# Antibody variants against a Myxococcota carrier domain-containing protein

The target, a carrier domain-containing protein from Myxococcota: MDMARSRSELLATFRRTATEVAEKDFNNVAETMSISELGIDSLGMLEIIGSLERELKIQIPDESLAGIQTVKDLLNAVESRQGA

The starting antibody Fv, numbered sequentially along VH and VL: VH: QVQLVQSGAEVKKPGASVKVSCKGSGYTGSRDIFHWVRQAPGQRLEWIGEIDILFGMKKYNQKFKGRVTLTVDISASTAYMELSSLRSEDTAVYYCARQQLDPYRRATMDIWGQGTLVTVSS VL: DVVMTQSPLSLPVTPGEPASISCRSSQSLRSGRGYNYLNWYLQKPGQSPQLLIYGVSDRASGVPDRFSGSGSGTDFTLKISRVEAEDVGVYYCMQYNRESTTFGQGTKVEIK

Modelled complex:
Amino acid sequence: MDMARSRSELLATFRRTATEVAEKDFNNVAETMSISELGIDSLGMLEIIGSLERELKIQIPDESLAGIQTVKDLLNAVESRQGA
Amino acid sequence: QVQLVQSGAEVKKPGASVKVSCKGSGYTGSRDIFHWVRQAPGQRLEWIGEIDILFGMKKYNQKFKGRVTLTVDISASTAYMELSSLRSEDTAVYYCARQQLDPYRRATMDIWGQGTLVTVSS
Amino acid sequence: DVVMTQSPLSLPVTPGEPASISCRSSQSLRSGRGYNYLNWYLQKPGQSPQLLIYGVSDRASGVPDRFSGSGSGTDFTLKISRVEAEDVGVYYCMQYNRESTTFGQGTKVEIK
Repeated sequence: MDMARSRSELLATFRRTATEVAEKDFNNVAETMSISELGIDSLGMLEIIGSLERELKIQIPDESLAGIQTVKDLLNAVESRQGA
Repeated sequence: QVQLVQSGAEVKKPGASVKVSCKGSGYTGSRDIFHWVRQAPGQRLEWIGEIDILFGMKKYNQKFKGRVTLTVDISASTAYMELSSLRSEDTAVYYCARQQLDPYRRATMDIWGQGTLVTVSS
Repeated sequence: DVVMTQSPLSLPVTPGEPASISCRSSQSLRSGRGYNYLNWYLQKPGQSPQLLIYGVSDRASGVPDRFSGSGSGTDFTLKISRVEAEDVGVYYCMQYNRESTTFGQGTKVEIK
């Protein structure tokens, strides 16, 4: 049984995963940052999402990902799937 | 099985715009990326840009930025490329190609449409 | 922009002979995870391009094993161990990085 991660743990997981996938330093990314400000392309974002799904053992529905504009929005979508 | 079927050939005058469609069938991936590539007569393949289905994020070859618009219609499984302010040097075959994402970084542009000839002449 | 340079640009061959095509990039294509984002495509006369090799060395579905790819970083090679008549066409290497996708000039393989 996997324990749900706290918001701060989710942010840390995002930072590490994004850094690894994009091979750029995202260790100081704030939740308020927009996805476009990260400089990550479609490939990178989809890879980050896939990596999060694997690590957290969740599946994020595509409709939950549509309309995401900020890191906060993404973490909200991830968090909503951990309780399932 | 996955297929990409493009709209038919077009003849345009300089200064006009053209919109090429690319309809996908047989795939379920909303996480695919569509690429557009052109080939002028006797020339190399030239990448125009890409658009993802899920976020609608776009990336353009800087050569075409300002003249090209990429869109998707998710409900119709169709991608579109519109090129404006056409010139004779835009005469080319325009291809769409898909990139299927998975976590193992598989092939990009593994499925191509049949191509759409756009002729720009006065 | 990453420039992809192919050599030779024209390659007349006799059927049954080997062929070798070089592709060089202006920047390393190797990711920090060791992957090289380099594909090879074949465009047969009158056809759309078709994927031949992906990830430097992996053959796409249905591609005969006489085709092989190798290389890393900035220097890549496509080899055909025995050219057949159906192998005529233009071969392109292609890179994709996080910023752009670029093709080489193409190498026209034809029977002499």

All structures, and all judgments of whether an edit helps or harms binding, are computed rather than measured.

## Variant 1

Problem: Where does the variant with VH S30M, VH D102V and VL G32S land relative to the starting design?

Solution: Above it in predicted binding, so it becomes the incumbent. VH Met30 rests against target Asp62, replacing serine's hydrogen bond, while VL Ser32 loses glycine's backbone bond to target Glu23. VH Val102 only grazes target Leu43. Removing an aspartate near this acidic surface may help, though the edits' effects cannot be separated.

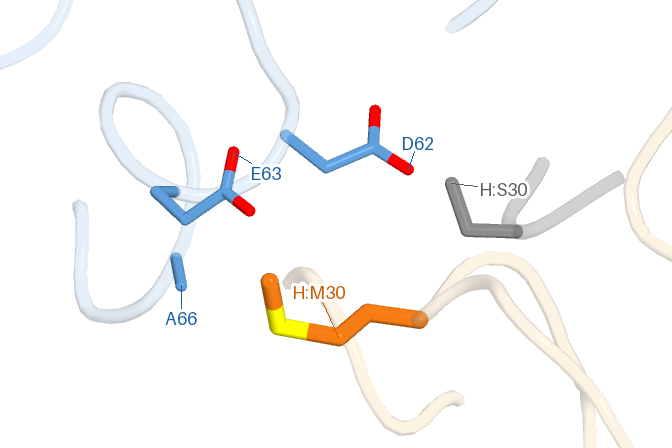
VH S30M, with the old side chain gray, the new one orange, and target Asp62, Glu63 and Ala66 blue. Throughout, dashed lines are the polar contacts of just the one model drawn; the discussion ignores those that don't recur across predictions.

## Variant 2

Problem: Any binding penalty from VH R31Q and P103N?

Solution: Yes, a large predicted penalty. VH Gln31 still meets target Leu46 but, being neutral, cannot keep arginine's salt bridge to target Asp62. VH Asn103 gives up only faint contacts, which makes the lost charge pair the likelier cause.

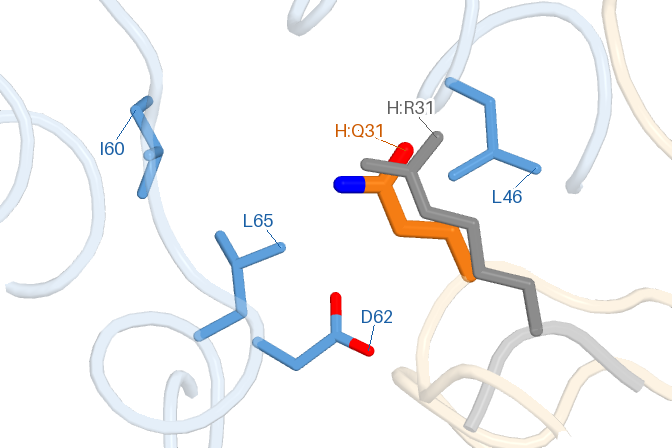
VH R31Q beside target Leu46, Ile60, Asp62 and Leu65.

## Variant 3

Problem: Do VH R31Y, I33P and F55G cost anything in binding?

Solution: Yes, much of the predicted binding is lost. The antibody cannot be placed reliably, so its new contacts are unknown. The edits remove the charge that pairs with target Asp62 and the ring that covers target Met45 and Ile49, and proline may also distort the backbone.

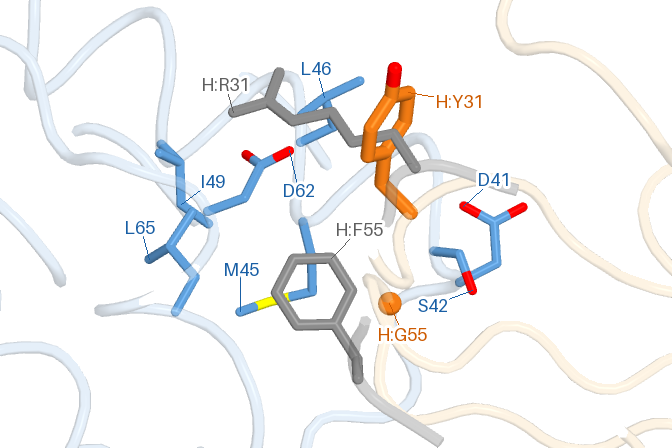
VH F55G and R31Y, laid onto the earlier pose, near target Met45, Leu46, Ile49 and Asp62.

## Variant 4

Problem: Should the variant with VH D52R, M57V and P103A bind worse than the incumbent?

Solution: Yes, it is predicted to bind worse. VH Arg52 preserves the hydrogen bond to target Ser42, but the short VH Val57 loses methionine's reach to target Ile35, Asp41 and Met45. VH Ala103 makes no lasting contact, and the salt bridge from VH Lys59 to target Asp41 disappears. Thinner coverage around that aspartate plausibly explains the decline.

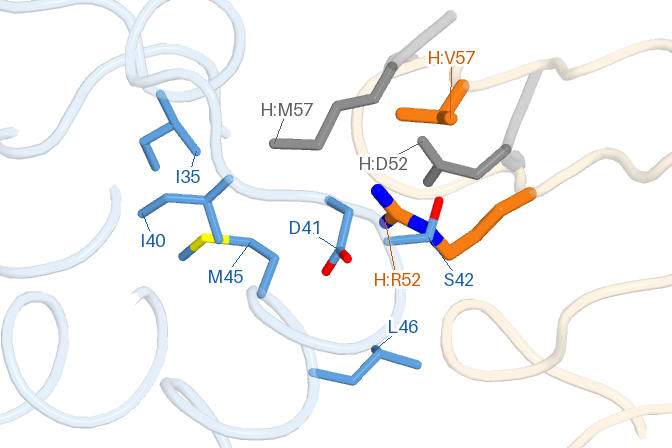
VH D52R and M57V beside target Ile35, Asp41, Ser42 and Met45.

## Variant 5

Problem: Were the binder to carry VH R31N, I33R and F55P, how would it fare?

Solution: Far worse than the incumbent, by prediction. No dependable binding arrangement emerges, leaving only chemistry to go on. Asparagine cannot form a salt bridge with target Asp62, proline offers target Met45 and Ile49 less surface than phenylalanine, and VH Arg33 may be too bulky beside target Ser42.

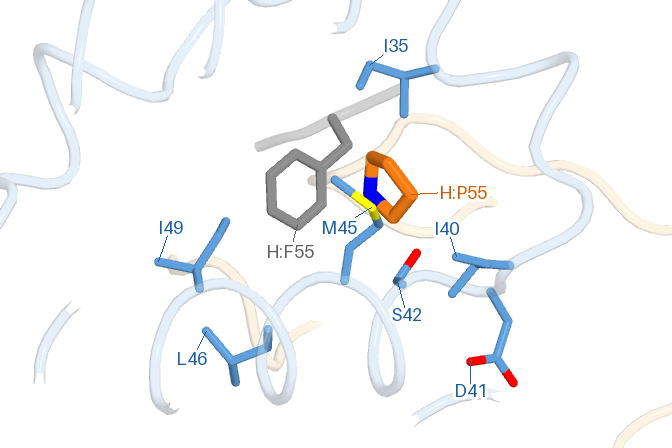
VH F55P, laid onto the earlier pose, near target Ser42, Met45 and Ile49.

## Variant 6

Problem: Do VH L54I and R106Y push affinity up or down?

Solution: Up, as modelled, and both edits enter the incumbent. VH Ile54 keeps target Leu65 but lets go of target Asp62 and Ala66, and neither residue at VH 106 holds a stable contact. The benefit may be indirect: VH Phe55 now reaches target Ile35, VH Arg105 pairs with target Glu47, and VL Arg33 meets target Glu23.

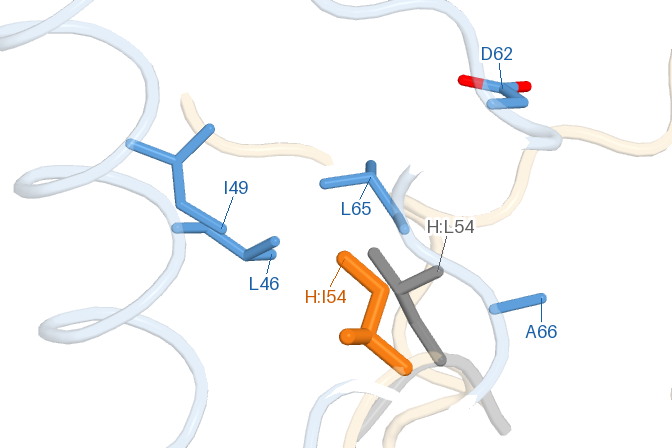
VH L54I beside target Asp62, Leu65 and Ala66.

## Variant 7

Problem: Where does the variant with VH R31Y and F55I land relative to the incumbent?

Solution: Far below it in predicted binding. In the incumbent, VH Arg31 bridges target Glu53 and Asp62, while VH Phe55 nestles among target Ile35, Met45, Ile49 and Ile68. The variant sits differently, with VH Tyr31 against target Ser42 and Met45, and VH Ile55 against target Ser36. The original pair probably helps fix the antibody's orientation.

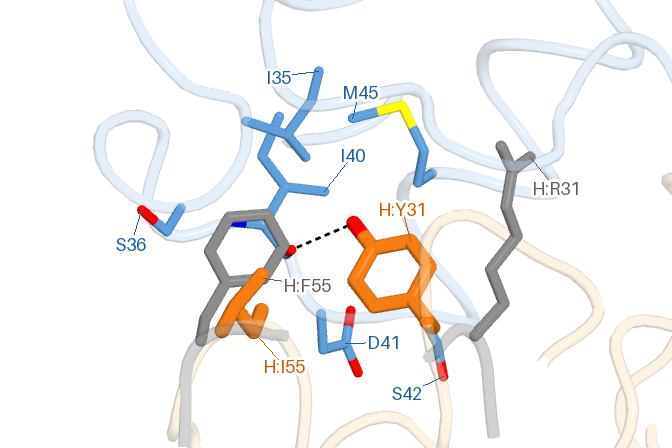
VH R31Y and F55I near target Ser36, Ser42 and Met45, with the old binder laid onto the new pose.

## Variant 8

Problem: Any binding penalty from VH G29Y, M30R and F55Y?

Solution: Yes, a steep one is predicted. VH Tyr55 retains only Met45 of the target's hydrophobic patch, perhaps because its hydroxyl is costly to bury. VH Arg30 loses methionine's contact with target Ala66 and the backbone bond to target Asp62, which VH 29 merely brushes before and after. VH Arg105 also parts from its salt-bridge partner, target Glu47.

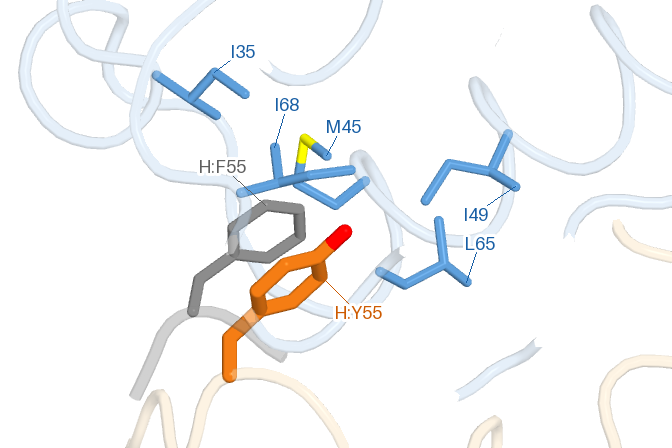
VH F55Y beside target Ile35, Met45, Ile49 and Ile68.

## Variant 9

Problem: Do VH Y27P, VH I54T and VL S32F cost anything in binding?

Solution: Yes, the computed loss is large. VL Phe32 lies against target Glu23 but lacks serine's hydrogen bond to it. VH Thr54 still meets target Leu65, with a more polar side chain, and VH Pro27 loses a light touch on target Asp62. These modest contact changes do not fully explain the drop.

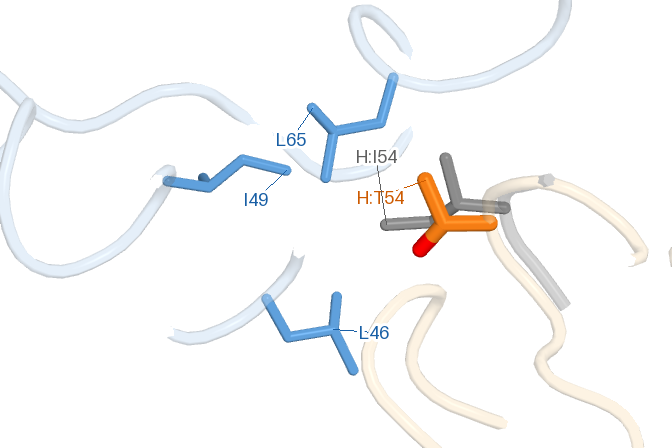
VH I54T beside target Leu46, Ile49 and Leu65.

## Variant 10

Problem: Should the variant with VH K59S, VH L101A and VL R33S bind worse than the incumbent?

Solution: Yes, it is expected to bind far worse. The serines erase the salt bridges from VH Lys59 to target Asp41 and from VL Arg33 to target Glu23. VH Ala101 contacts target Leu46 in place of Glu47. A new bridge from VL Arg98 to target Glu47 apparently cannot make up the difference.

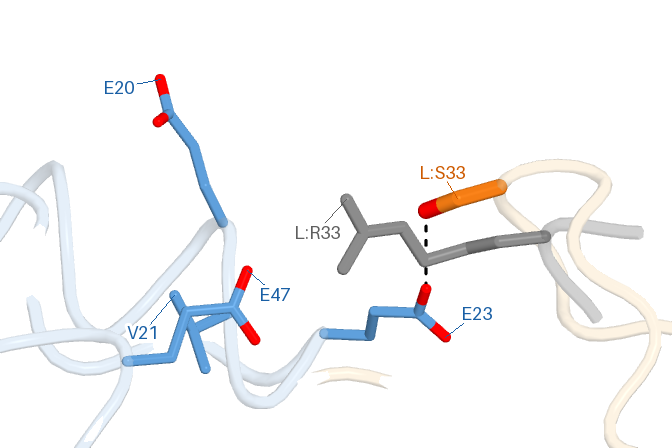
VL R33S beside target Glu20, Val21, Glu23 and Glu47.

## Variant 11

Problem: Were the binder to carry VH I54L, VH Q99V and VL R98H, how would it fare?

Solution: Better, by prediction, making this the new incumbent. VL His98 gives up arginine's salt bridge to target Asp41, instead touching target Ala22 and hydrogen-bonding to target Glu23. VH Arg105 moves its own bridge from target Glu47 to Asp41, and VH Pro103 meets target Arg54. VH Leu54 keeps target Leu65, while VH Val99 eases off target Leu43. The reshuffled polar partners may account for the gain.

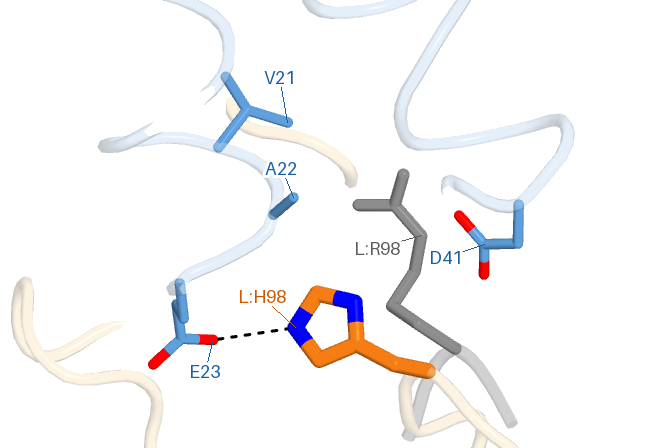
VL R98H near target Ala22, Glu23 and Asp41, with the old binder laid onto the new pose.

## Variant 12

Problem: Do VH I33A, VH R105V and VL S31R push affinity up or down?

Solution: Down, as modelled. VH Ala33 loses most of isoleucine's packing with target Ser42, Leu43 and Leu46. VH Val105 only skims target Glu47, whereas arginine bridges target Asp41 and stretches along Leu43, Gly44 and Glu47. VL Arg31 gains a salt bridge to target Glu23, seemingly too little to offset these losses.

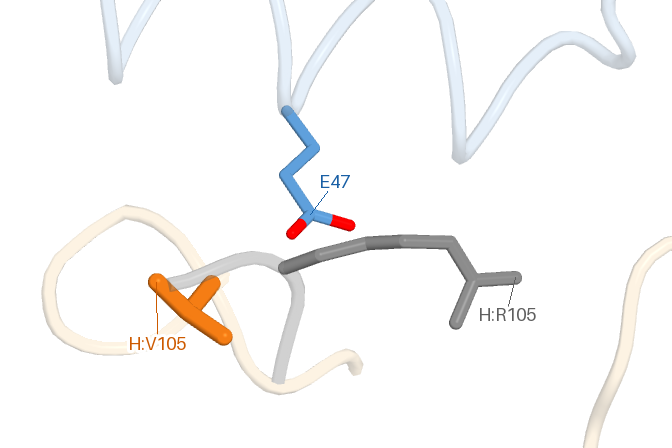
VH R105V near target Glu47, with the old binder laid onto the new pose.

## Variant 13

Problem: Where does the variant with VH Y104D, VH R105V and VL S31Y land relative to the incumbent?

Solution: Below it in predicted binding. VH Asp104 trades packing against target Glu47 for a salt bridge to target Arg54, and VL Tyr31 bonds to the backbone of target Val21. However, VH Val105 again forfeits arginine's broad contacts, and VL His98 leaves target Ala22 and Glu23 for Asp41. The repeated decline suggests that VH Arg105 matters.

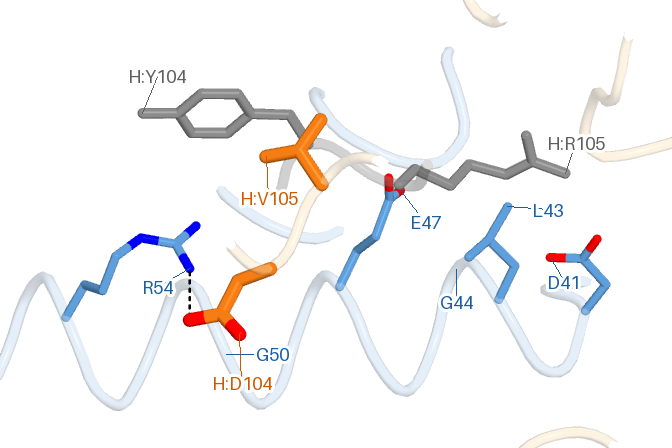
VH R105V and Y104D beside target Asp41, Leu43, Glu47 and Arg54.

## Variant 14

Problem: Any binding penalty from VH E50Q, VH L101A and VL H98N?

Solution: Yes, a penalty is predicted. VH Ala101 keeps target Leu46 but falls short of Leu43 and Glu47, and VL Asn98 loses histidine's hold on target Ala22 and Glu23. VH 50 stays in marginal contact with target Ser42, so the other edits are the likelier causes.

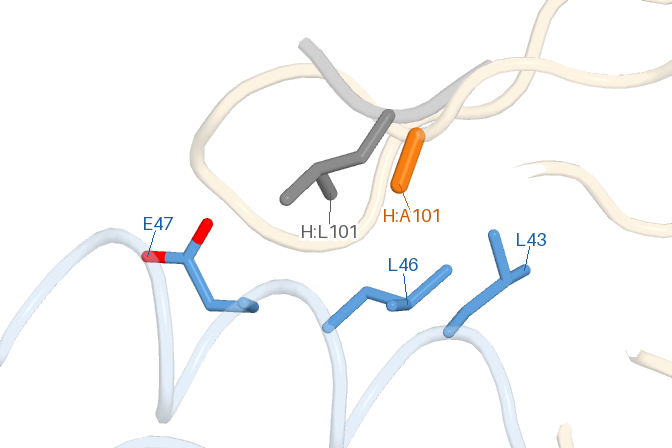
VH L101A beside target Leu43, Leu46 and Glu47.

## Variant 15

Problem: Do VH Y104D, VH Y106P and VL N97L cost anything in binding?

Solution: Yes, predicted binding falls sharply. None of the new residues engages the target consistently. VH Tyr104's packing against target Glu47 is gone, as are light touches from the other edited positions and the bridge from VH Arg105 to target Asp41. Proline may reshape CDR-H3, and the acidic surface may repel the added aspartate.

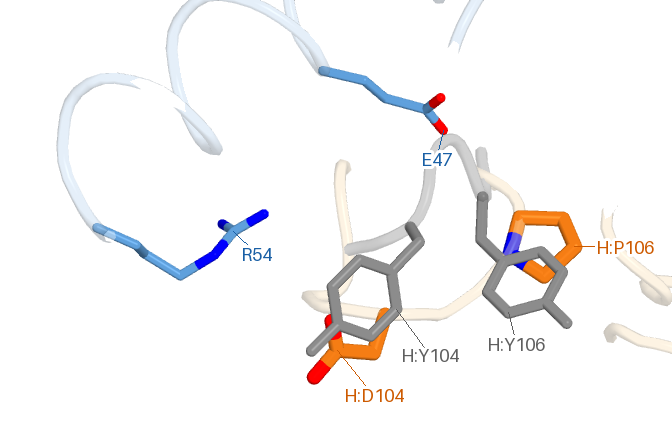
VH Y104D and Y106P with target Glu47 and Arg54.

## Variant 16

Problem: Should the variant with VH R31N and F55Y bind worse than the incumbent?

Solution: Yes, it is predicted to bind far worse. VH Asn31 loses the salt bridges to target Glu53 and Asp62 and the bond to the backbone of target Ile60. VH Tyr55 keeps target Ile35 and Met45 but misses Ile49 and Ile68. The antibody shifts, as though both anchors have loosened.

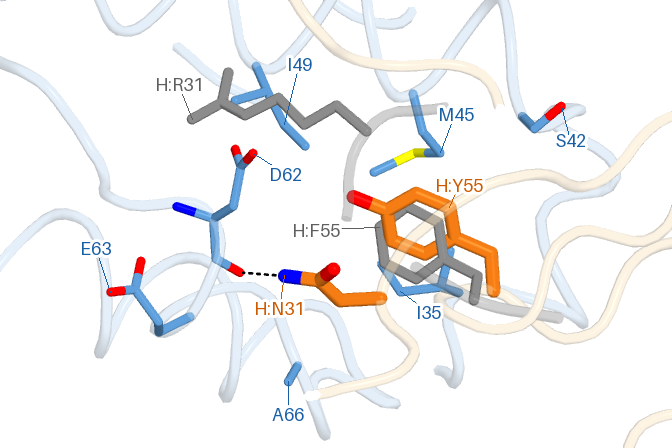
VH F55Y and R31N beside target Ile35, Met45, Ile49 and Asp62.

## The best design

Variant 11 ranks highest, with predicted binding far better than the start. It carries VH S30M, Q99V, D102V and R106Y, plus VL G32S and R98H.

Its sequence: VH: QVQLVQSGAEVKKPGASVKVSCKGSGYTGMRDIFHWVRQAPGQRLEWIGEIDILFGMKKYNQKFKGRVTLTVDISASTAYMELSSLRSEDTAVYYCARVQLVPYRYATMDIWGQGTLVTVSS VL: DVVMTQSPLSLPVTPGEPASISCRSSQSLRSSRGYNYLNWYLQKPGQSPQLLIYGVSDRASGVPDRFSGSGSGTDFTLKISRVEAEDVGVYYCMQYNHESTTFGQGTKVEIK

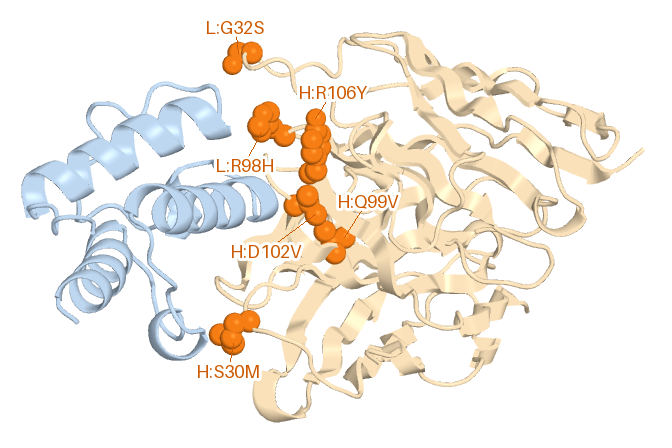
The final complex, with the target pale blue, the binder pale orange and side chains that differ from the start as orange spheres.

## What this target wants from a binder

The predictions favor hydrophobic side chains on the target's helices, with positive charges and hydrogen-bond donors facing the surrounding acids. Because every variant combines edits, preferences at single positions are inferences.

The clearest are arginine at VH 31, reaching target Glu53 and Asp62, and phenylalanine at VH 55, against target Ile35, Met45, Ile49 and Ile68. Sizeable aliphatic residues at VH 33 and 101 cover target Leu43 and Leu46, methionine suits VH 30 and 57, and either leucine or isoleucine serves at VH 54. VH Lys59 and Arg105 pair with target Asp41, while VL Ser32 and His98 hydrogen-bond to target Glu23, with VL Arg33 nearby.

The predictions disfavor replacing VH Arg31 or Phe55, even with tyrosine, as well as shrinking the hydrophobic contacts, removing the basic partners of target Asp41, placing aspartate at VH 104 or adding prolines to the binding loops. A new salt bridge elsewhere does not appear to repay such losses.